User: The target is the ribonuclease P protein component from Alphaproteobacteria.

Target sequence: MTQSQTLKLGTLRKRSEFLYVREGDYAARGAVVIQTRENPSTADTPHSDGPNAKNLAIRFGVTATKRIGNAVIRNRAKRRLRRVAHQLLPTLGRPGQDYVLIARDRTPTRDWDQLIDDATRALHSLPGPGQSPAKHSAGRRTSSGPSSP

Starting antibody Fv, numbered sequentially along each chain: VH: EVQLQESGPSLVKPSQTLSLTCSVTGDSVTRGIWSWIRKFPGNKLEYMGYIVGTGYTLYHPSLKSRISITRDTSKNQHYLQLSSVTTEDTATYYCANLQYGYWGEGTLVTVSA VL: DIVLTQSPATLSVTPGDSVSLSCRASQSIYRYLHWYQQKSHESPRLLIKYASTLESGIPSRFSGSGSGTDFTLSINSVETEDFGMYFCQQDYSFPYTFGGGTKLEIK

Computed backbone of the complex, before any changes:
């Protein structure tokens, strides 16, 4: 059994961290929107010597607006998205990236395999390992926020 | 240009494992979502599942106990294994990248005693 | 699973005719509906993605419309190269599914 490739997931907790990631790349699919951005410590200071950079390889947060529904509905959506993040980001996430998973109106009721497929397809649309970073947004300056069928 | 080609045995006996290879040229297998789809006699298509180039898989629920999709990045190939086949698994098997709409030529696999 | 019902099963036309092919989903798939053409002994060829977006290299006589549950592929002035099978396919809900197909044949 090989254990050398375990990735740790951190959590975004502060509003400023969510606002920071909002300025990065995004993709929408089905019942989820995913935003991503290189986290601030990785972007500013490549750390070969810092022990803290190794321990915060991937971080994530989840959000749901009041448009989704009442507090019960929003909390259900957030719980489902946290489970999605824990299932997918260790394999599909990039070390040194922050992710925000955003609920849509269908998130609370989307079948589990369908929600996983939504998130998988959305993550694949973002820059991944071995791809050029983050500059694929040049033709995507719509300013109207996330949209997708 | 991305091209996909299926290969493997055209005849498999019941209870054996069907094994197919998809060879990818013109792009890296690590950069896609790679699907297997089969077409039964009578022109019915069934989506079997996919592998993301980083290794994550999702399988049709009806096949989950018998299917395995894997890849070898050094050979730029991905593979289908379907265990415990019956004559109902007779079909033309395609590999595909649905993100770009590319399909292989397809290979007929007959399951016959 | 989402069932896609295509109609008619067979459509016989003369070159130059304009035609519409129907695909109906058993529940809303929003715009996650794609159209393929498959000629004998060929691989499926993507024509239309996301209900109405024409794939690069596909002639403009092909168009798609619809959302939700009812979708249409239209061919203005059918040419002899257009005869063959047409399938709709959804990728809104896993497992993805295909329609039963419409055969477009010469009258």
């Amino acid at each position: 059994m090989t254990q050398s490739q375990t990735l740790k997931l951190g959590t975004l907790r502060k509003r400023s961290e969510f606002l920071y990631v909002r300025e990065g790349d995004y993709a929408a699919r089905g019942a989820v929107v995913i935003q991503t951005r290189e986290n601030p410590s990785t972007a500013d200071t490549p750390h070969s010597d810092g022990p803290n950079a190794k321990n915060l390889a991937i971080r994530f947060g989840v959000t749901a607006t009041k448009r989704i529904g009442n507090a019960v509905i929003r909390n259900r959506a957030k719980r489902r998205l946290r489970r999605v993040a824990h299932q997918l980001l260790p394999t599909l996430g990039r070390p040194g990236q922050d992710y925000v998973l955003i609920a849509r109106d269908r998130t609370p009721t989307r079948d589990w395999d369908q929600l996983i497929d939504d998130a998988t397809r959305a993550l694949h649309s973002l820059p991944g390992p071995g791809q050029s970073p983050a500059k694929h947004s040049a033709g995507r300056r719509t300013s109207s926020g996330p949209s997708s069928p | 240009e991305v091209q996909l080609q299926e290969s493997g045995p055209s005849l498999v006996k019941p209870s054996q494992t069907l094994s197919l290879t998809c060879s990818v040229t013109g792009d890296s297998v690590t950069r896609g979502i790679w699907s297997w789809i089969r077409k039964f006699p009578g022109n019915k298509l069934e989506y079997m599942g996919y592998i993301v180039g980083t290794g994550y898989t999702l399988y049709h629920p009806s096949l989950k106990s018998r299917i395995s999709i894997t890849r070898d990045t050094s050979k730029n190939q991905h593979y289908l294994q379907l265990s415990s086949v019956t004559t109902e698994d007779t079909a033309t098997y395609y590999c595909a990248n649905l993100q770009y709409g590319y399909w292989g030529e397809g290979t007929l696999v007959t399951v016959s005693a | 699973d989402i069932v896609l019902t295509q109609s008619p099963a067979t459509l016989s036309v003369t070159p130059g005719d304009s035609v519409s092919l129907s695909c109906r989903a058993s529940q809303s798939i929003y715009r996650y509906l794609h159209w393929y053409q498959q000629k004998s002994h060929e691989s499926p060829r993507l024509l239309i993605k996301y209900a109405s977006t024409l794939e690069s290299g596909i002639p403009s006589r092909f168009s798609g419309s619809g959302s939700g549950t009812d979708f249409t592929l239209s061919i203005n002035s059918v040419e002899t190269e257009d005869f063959g099978m047409y399938f709709c396919q959804q990728d809104y809900s896993f497992p993805y599914t295909f329609g039963g197909g419409t055969k477009l044949e010469i009258k």

All structures and binding outcomes here are computed, not measured.

Say whether H:Leu98 to Tyr hurts or helps binding to the target.

Reply: It is predicted to help. In CDR-H3, leucine makes no steady contact, whereas tyrosine packs against the target's His124, probably because its ring reaches farther. The pose shifts, and the backbone of H:Gln99 gains a hydrogen bond to the same histidine. This mutant becomes the current lead.

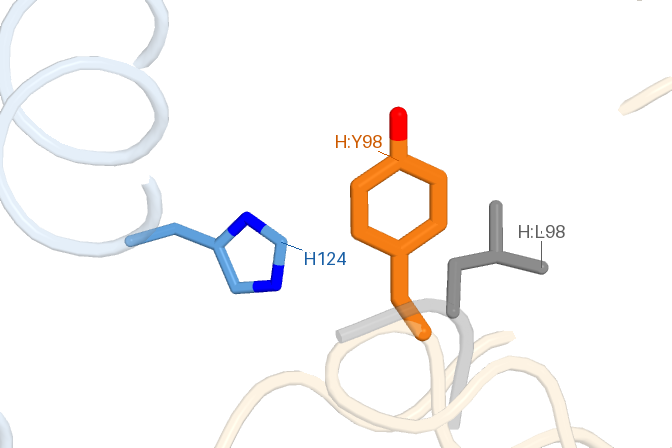
H:Leu98 to Tyr beside target His124, with the old binder overlaid on the new pose (old side chain gray, new orange, target residues blue). Dashes in these pictures mark polar contacts in a single prediction; only those that persist from model to model count as bonds in the text.

User: What happens to binding if we go with H:Gly32 to Leu and H:Tyr56 to Phe?

Reply: Predicted binding gets much weaker. In CDR-H1, glycine grazes the target's Thr91 and Leu92, but leucine finds no stable contact. In CDR-H2, tyrosine hydrogen-bonds to target Asp113 and lies against Gln87, Trp112 and Ile116; phenylalanine keeps only Ile116. The added bulk, the missing hydroxyl or both could be responsible.

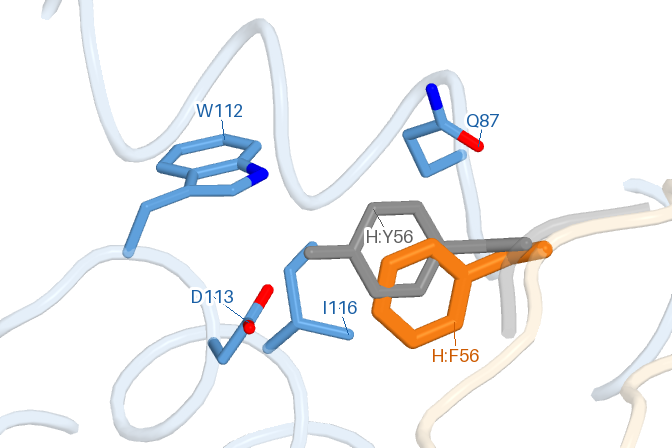
H:Tyr56 to Phe with target Gln87, Trp112, Asp113 and Ile116.

User: Could you let me know whether L:Asp91 to Tyr with L:Phe94 to Thr is likely to hurt the interaction?

Reply: Yes, the prediction is far worse. In the current lead, these CDR-L3 residues make backbone hydrogen bonds to the target's Arg121 and Gln114, respectively, and the aspartate also rests against Arg121. The mutant has no reliable pose to inspect. Losing negative charge near arginine may matter, but the edits cannot be separated.

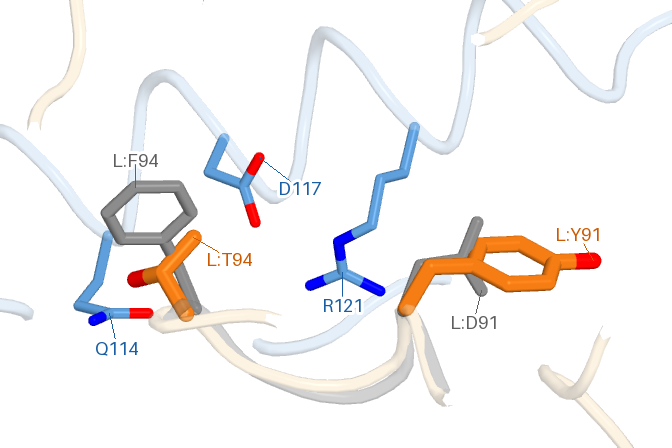
L:Asp91 to Tyr and L:Phe94 to Thr, overlaid on the earlier pose, with target Gln114, Asp117 and Arg121.

User: Does L:Tyr50 to Gln hurt or help?

Reply: Neither, in the model. This CDR-L2 tyrosine hydrogen-bonds to the target's His124, while glutamine contacts Ser125 and bonds to its backbone. CDR-H1 gains hydrogen bonds to target Thr91, and L:Asp91 stops packing against target Arg121. The exchanges seem to balance, and tyrosine stays.

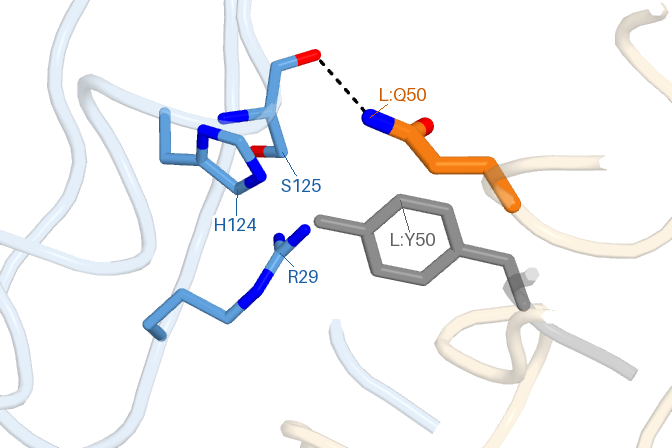
L:Tyr50 to Gln with target Arg29, His124 and Ser125.

User: What happens if we go with H:Leu58 to Ile?

Reply: Predicted binding improves. This CDR-H2 side chain keeps its contact with the target's Asp113 and trades Asp117 for Ile116, plausibly a better hydrophobic match. As the pose shifts, H:Val52 meets target Leu88, and H:Arg31 and H:Gly32 bond to the backbone of target Pro90 and Thr91, although H:Gln99 loses its bond to His124. This mutant is now the current lead.

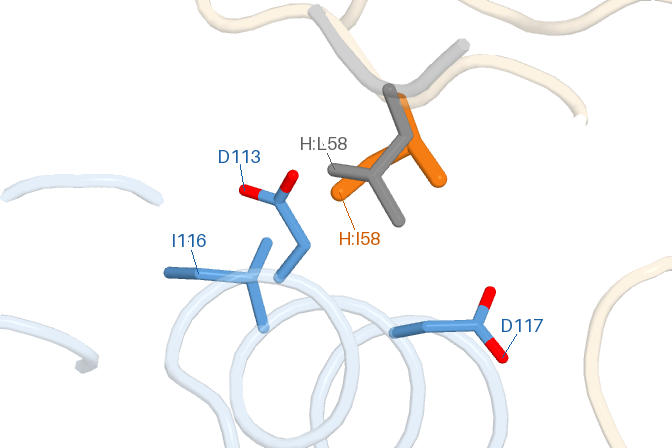
H:Leu58 to Ile with target Asp113, Ile116 and Asp117.

User: Is L:Tyr96 to Phe likely to hurt the interaction?

Reply: Yes, it likely hurts a great deal. The CDR-L3 tyrosine hydrogen-bonds to the target's Asp117 and sits against both it and Arg121. Phenylalanine retains only Arg121, and the pose shifts. Since the edit removes just the hydroxyl, the bond to Asp117 appears to be an important anchor.

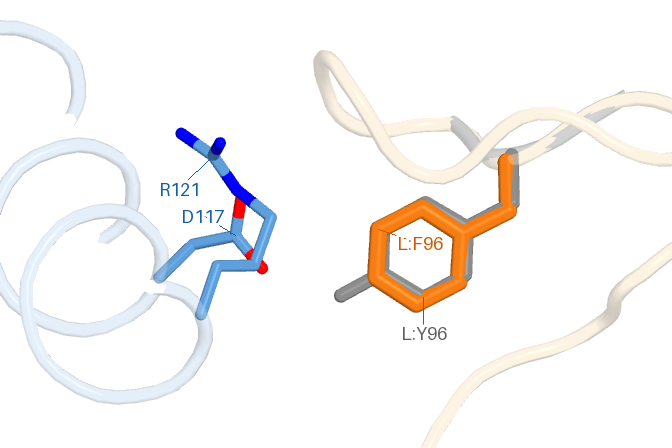
L:Tyr96 to Phe with target Asp117 and Arg121, the old binder overlaid on the new pose.

User: Say whether H:Tyr98 to Phe hurts or helps.

Reply: Neither; computed binding is about the same. Phenylalanine still presses against the target's His124 and also reaches Arg121, while CDR-H1 loses bonds to target Pro90 and Thr91. The ring seems to matter more here than the hydroxyl. The current lead keeps tyrosine.

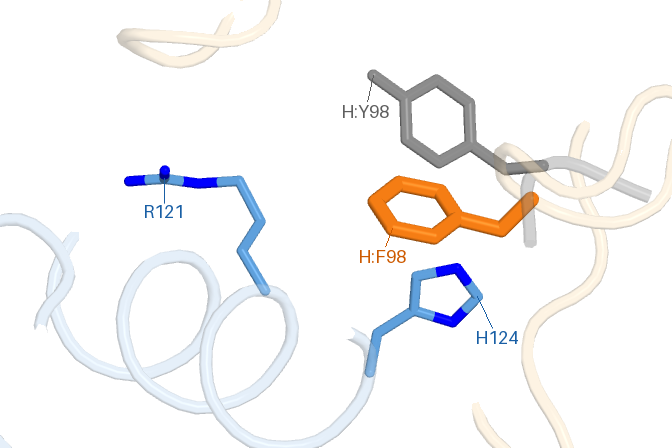
H:Tyr98 to Phe with target Arg121 and His124, the old binder overlaid on the new pose.

User: What happens to binding with L:Tyr32 to Glu?

Reply: It is predicted to get much weaker. The CDR-L1 tyrosine lies against the target's Arg29 and hydrogen-bonds to it. Glutamate keeps contact and forms a salt bridge, but the pose shifts and H:Arg31 loses its bonds to the backbone of target Pro90 and Gly93. An exposed charge pair is apparently a poor substitute for the broad aromatic surface.

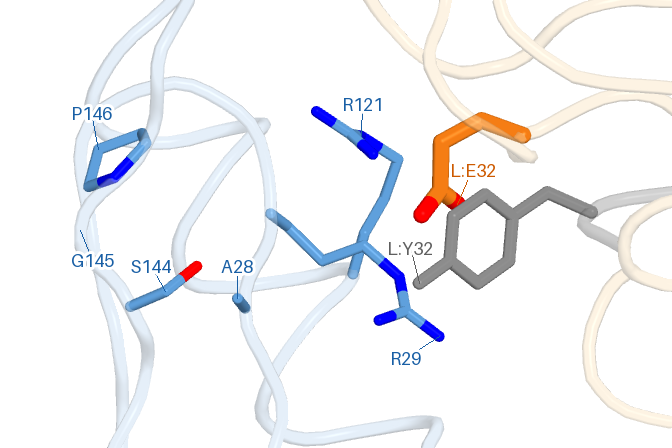
L:Tyr32 to Glu with target Ala28, Arg29, Arg121 and Pro146.

User: Could you tell me whether H:Tyr50 to Ser is likely to hurt?

Reply: Yes, severely, according to the prediction. This CDR-H2 tyrosine hydrogen-bonds to the target's Asp117 and packs against Thr120. With serine, no dependable pose emerges. Serine also has a hydroxyl, but is probably too short to place it there or fill the ring's space.

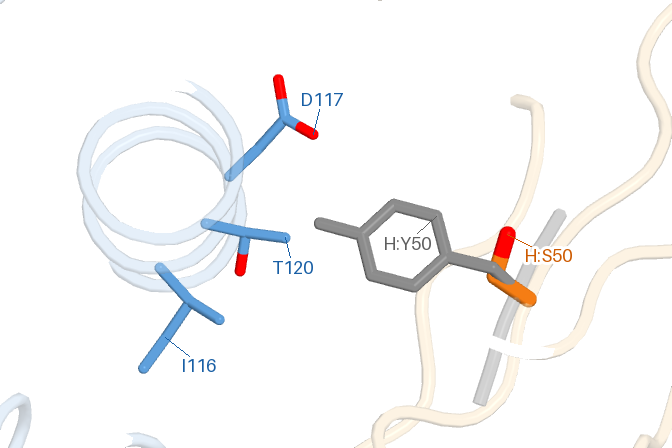
H:Tyr50 to Ser, overlaid on the earlier pose, with target Ile116, Asp117 and Thr120.

User: Does H:Gln99 to Glu together with L:Tyr32 to Glu hurt or help?

Reply: The pair is predicted to hurt badly. The binder adopts a different pose: H:Glu99 forms a salt bridge with the target's Arg29, abandoning the His124 contact that glutamine makes. L:Glu32 bonds to the backbone of target Gly30 instead of engaging Arg29. The light-chain edit is damaging alone, so it may suffice to explain this.

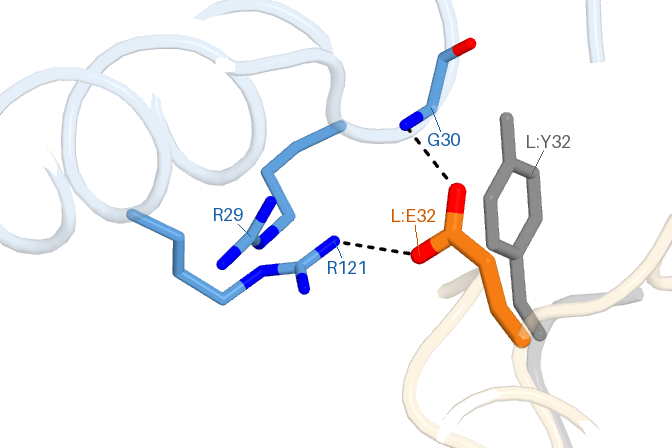
L:Tyr32 to Glu with target Arg29, Gly30 and Arg121, the old binder overlaid on the new pose.

User: What happens if we go with L:Arg31 to His?

Reply: Nothing really; predicted binding is roughly unchanged. This CDR-L1 arginine has no lasting target contact, and histidine only brushes the target's Pro146, so little seems to be at stake. The edit is not kept.

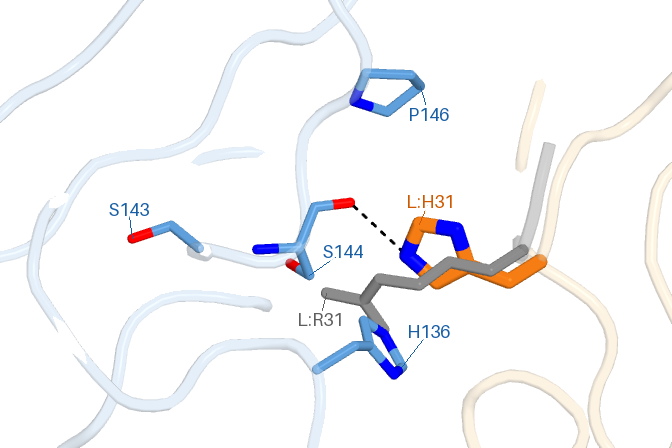
L:Arg31 to His with target His136, Ser143, Ser144 and Pro146.

User: Is H:Gln99 to Glu with L:Arg31 to Lys likely to hurt?

Reply: No, the modelled interaction stays about the same. Glutamate sits against the target's His124 as glutamine does, and lysine, like arginine, makes no steady contact. L:Tyr30 gains contact with target Pro149, while H:Arg31 loses its bonds to Pro90 and Gly93. This further implicates L:Glu32 in the earlier double-glutamate mutant. The current lead stands.

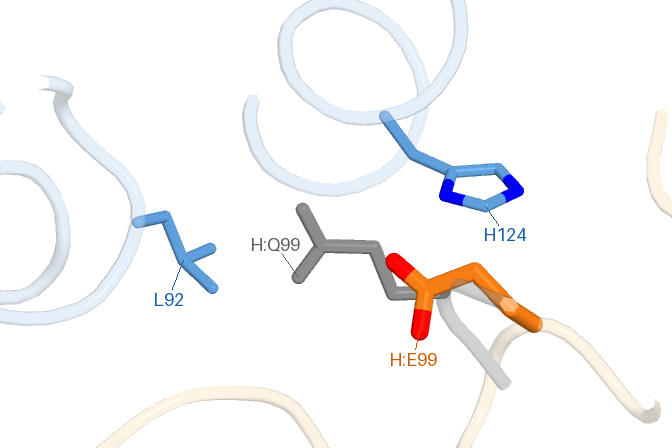
H:Gln99 to Glu with target Leu92 and His124.

User: Say whether H:Thr54 to Leu with L:Arg31 to Lys hurts or helps.

Reply: Together they are predicted to help. In CDR-H2, threonine hydrogen-bonds to the backbone of the target's Gln87; leucine packs against that residue and bonds to it through its own backbone. Lysine now rests on target Pro146. In the shifted pose, H:Val52, H:Tyr56 and L:Tyr30 gain contacts with target Leu92, Asp113 and Pro149, respectively, while CDR-H1 loses several. Broader packing may explain the gain, but neither edit is tested alone. Both enter the current lead.

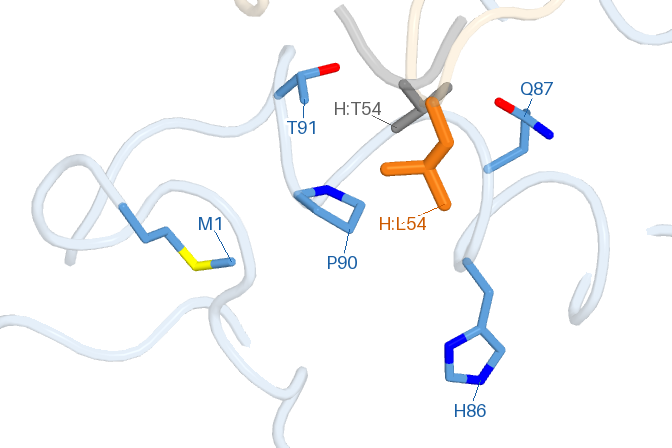
H:Thr54 to Leu with target His86, Gln87, Pro90 and Thr91.

User: What happens if we go with L:Tyr32 to Glu on this lead?

Reply: Predicted binding gets weaker. Tyrosine here touches the target's Arg29, Pro146 and Ser147, and bonds to the backbone of the latter two. Glutamate replaces all this with a salt bridge to target Arg121. The pose shifts, costing H:Tyr50 and H:Leu54 their packing against target Thr120 and Gln87. Again, charge does not seem to compensate for the ring.

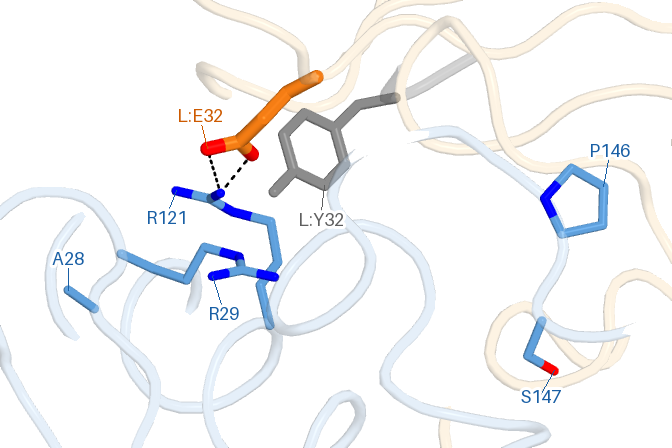
L:Tyr32 to Glu with target Ala28, Arg29, Arg121, Pro146 and Ser147.

User: Which design is best overall, and what does this target want?

Reply: The best combines H:Thr54 to Leu, H:Leu58 to Ile, H:Leu98 to Tyr and L:Arg31 to Lys. It is predicted to bind far better than the start, with a confidently modelled interface.

Final sequences: VH: EVQLQESGPSLVKPSQTLSLTCSVTGDSVTRGIWSWIRKFPGNKLEYMGYIVGLGYTIYHPSLKSRISITRDTSKNQHYLQLSSVTTEDTATYYCANYQYGYWGEGTLVTVSA VL: DIVLTQSPATLSVTPGDSVSLSCRASQSIYKYLHWYQQKSHESPRLLIKYASTLESGIPSRFSGSGSGTDFTLSINSVETEDFGMYFCQQDYSFPYTFGGGTKLEIK

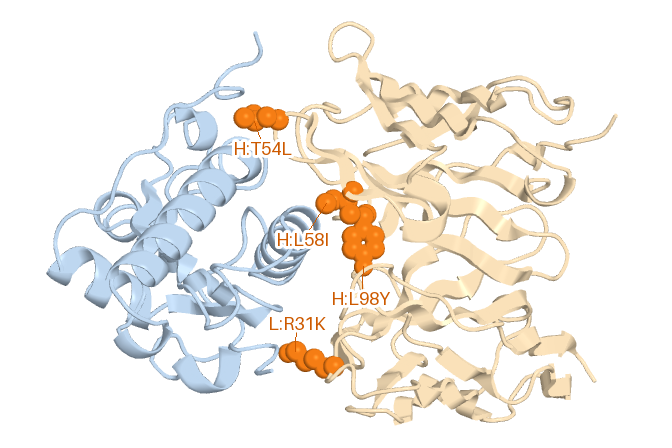
The whole final complex, with the target pale blue, the binder pale orange and side chains that differ from the start as orange spheres.

The predictions favor gripping the target's helical stretch from Asp113 to His124. Asp117 wants tyrosine hydroxyls from H:Tyr50 and L:Tyr96, and His124 wants an aromatic neighbor, either H:Tyr98 or phenylalanine there. H:Ile58 suits Ile116, while H:Val52 covers Leu88 and Leu92. Aromatic L:Tyr32 bridges Arg29 and the target's tail.

The support for H:Tyr56, H:Gly32, H:Leu54, L:Lys31, L:Asp91 and L:Phe94 comes only from paired edits. L:Tyr50, L:Lys31 and H:Gln99 occupy positions that appear to tolerate some polar substitutions. The predictions argue against shortening H:Tyr50, removing the hydroxyl of L:Tyr96, or trading L:Tyr32 for glutamate, even when a salt bridge forms.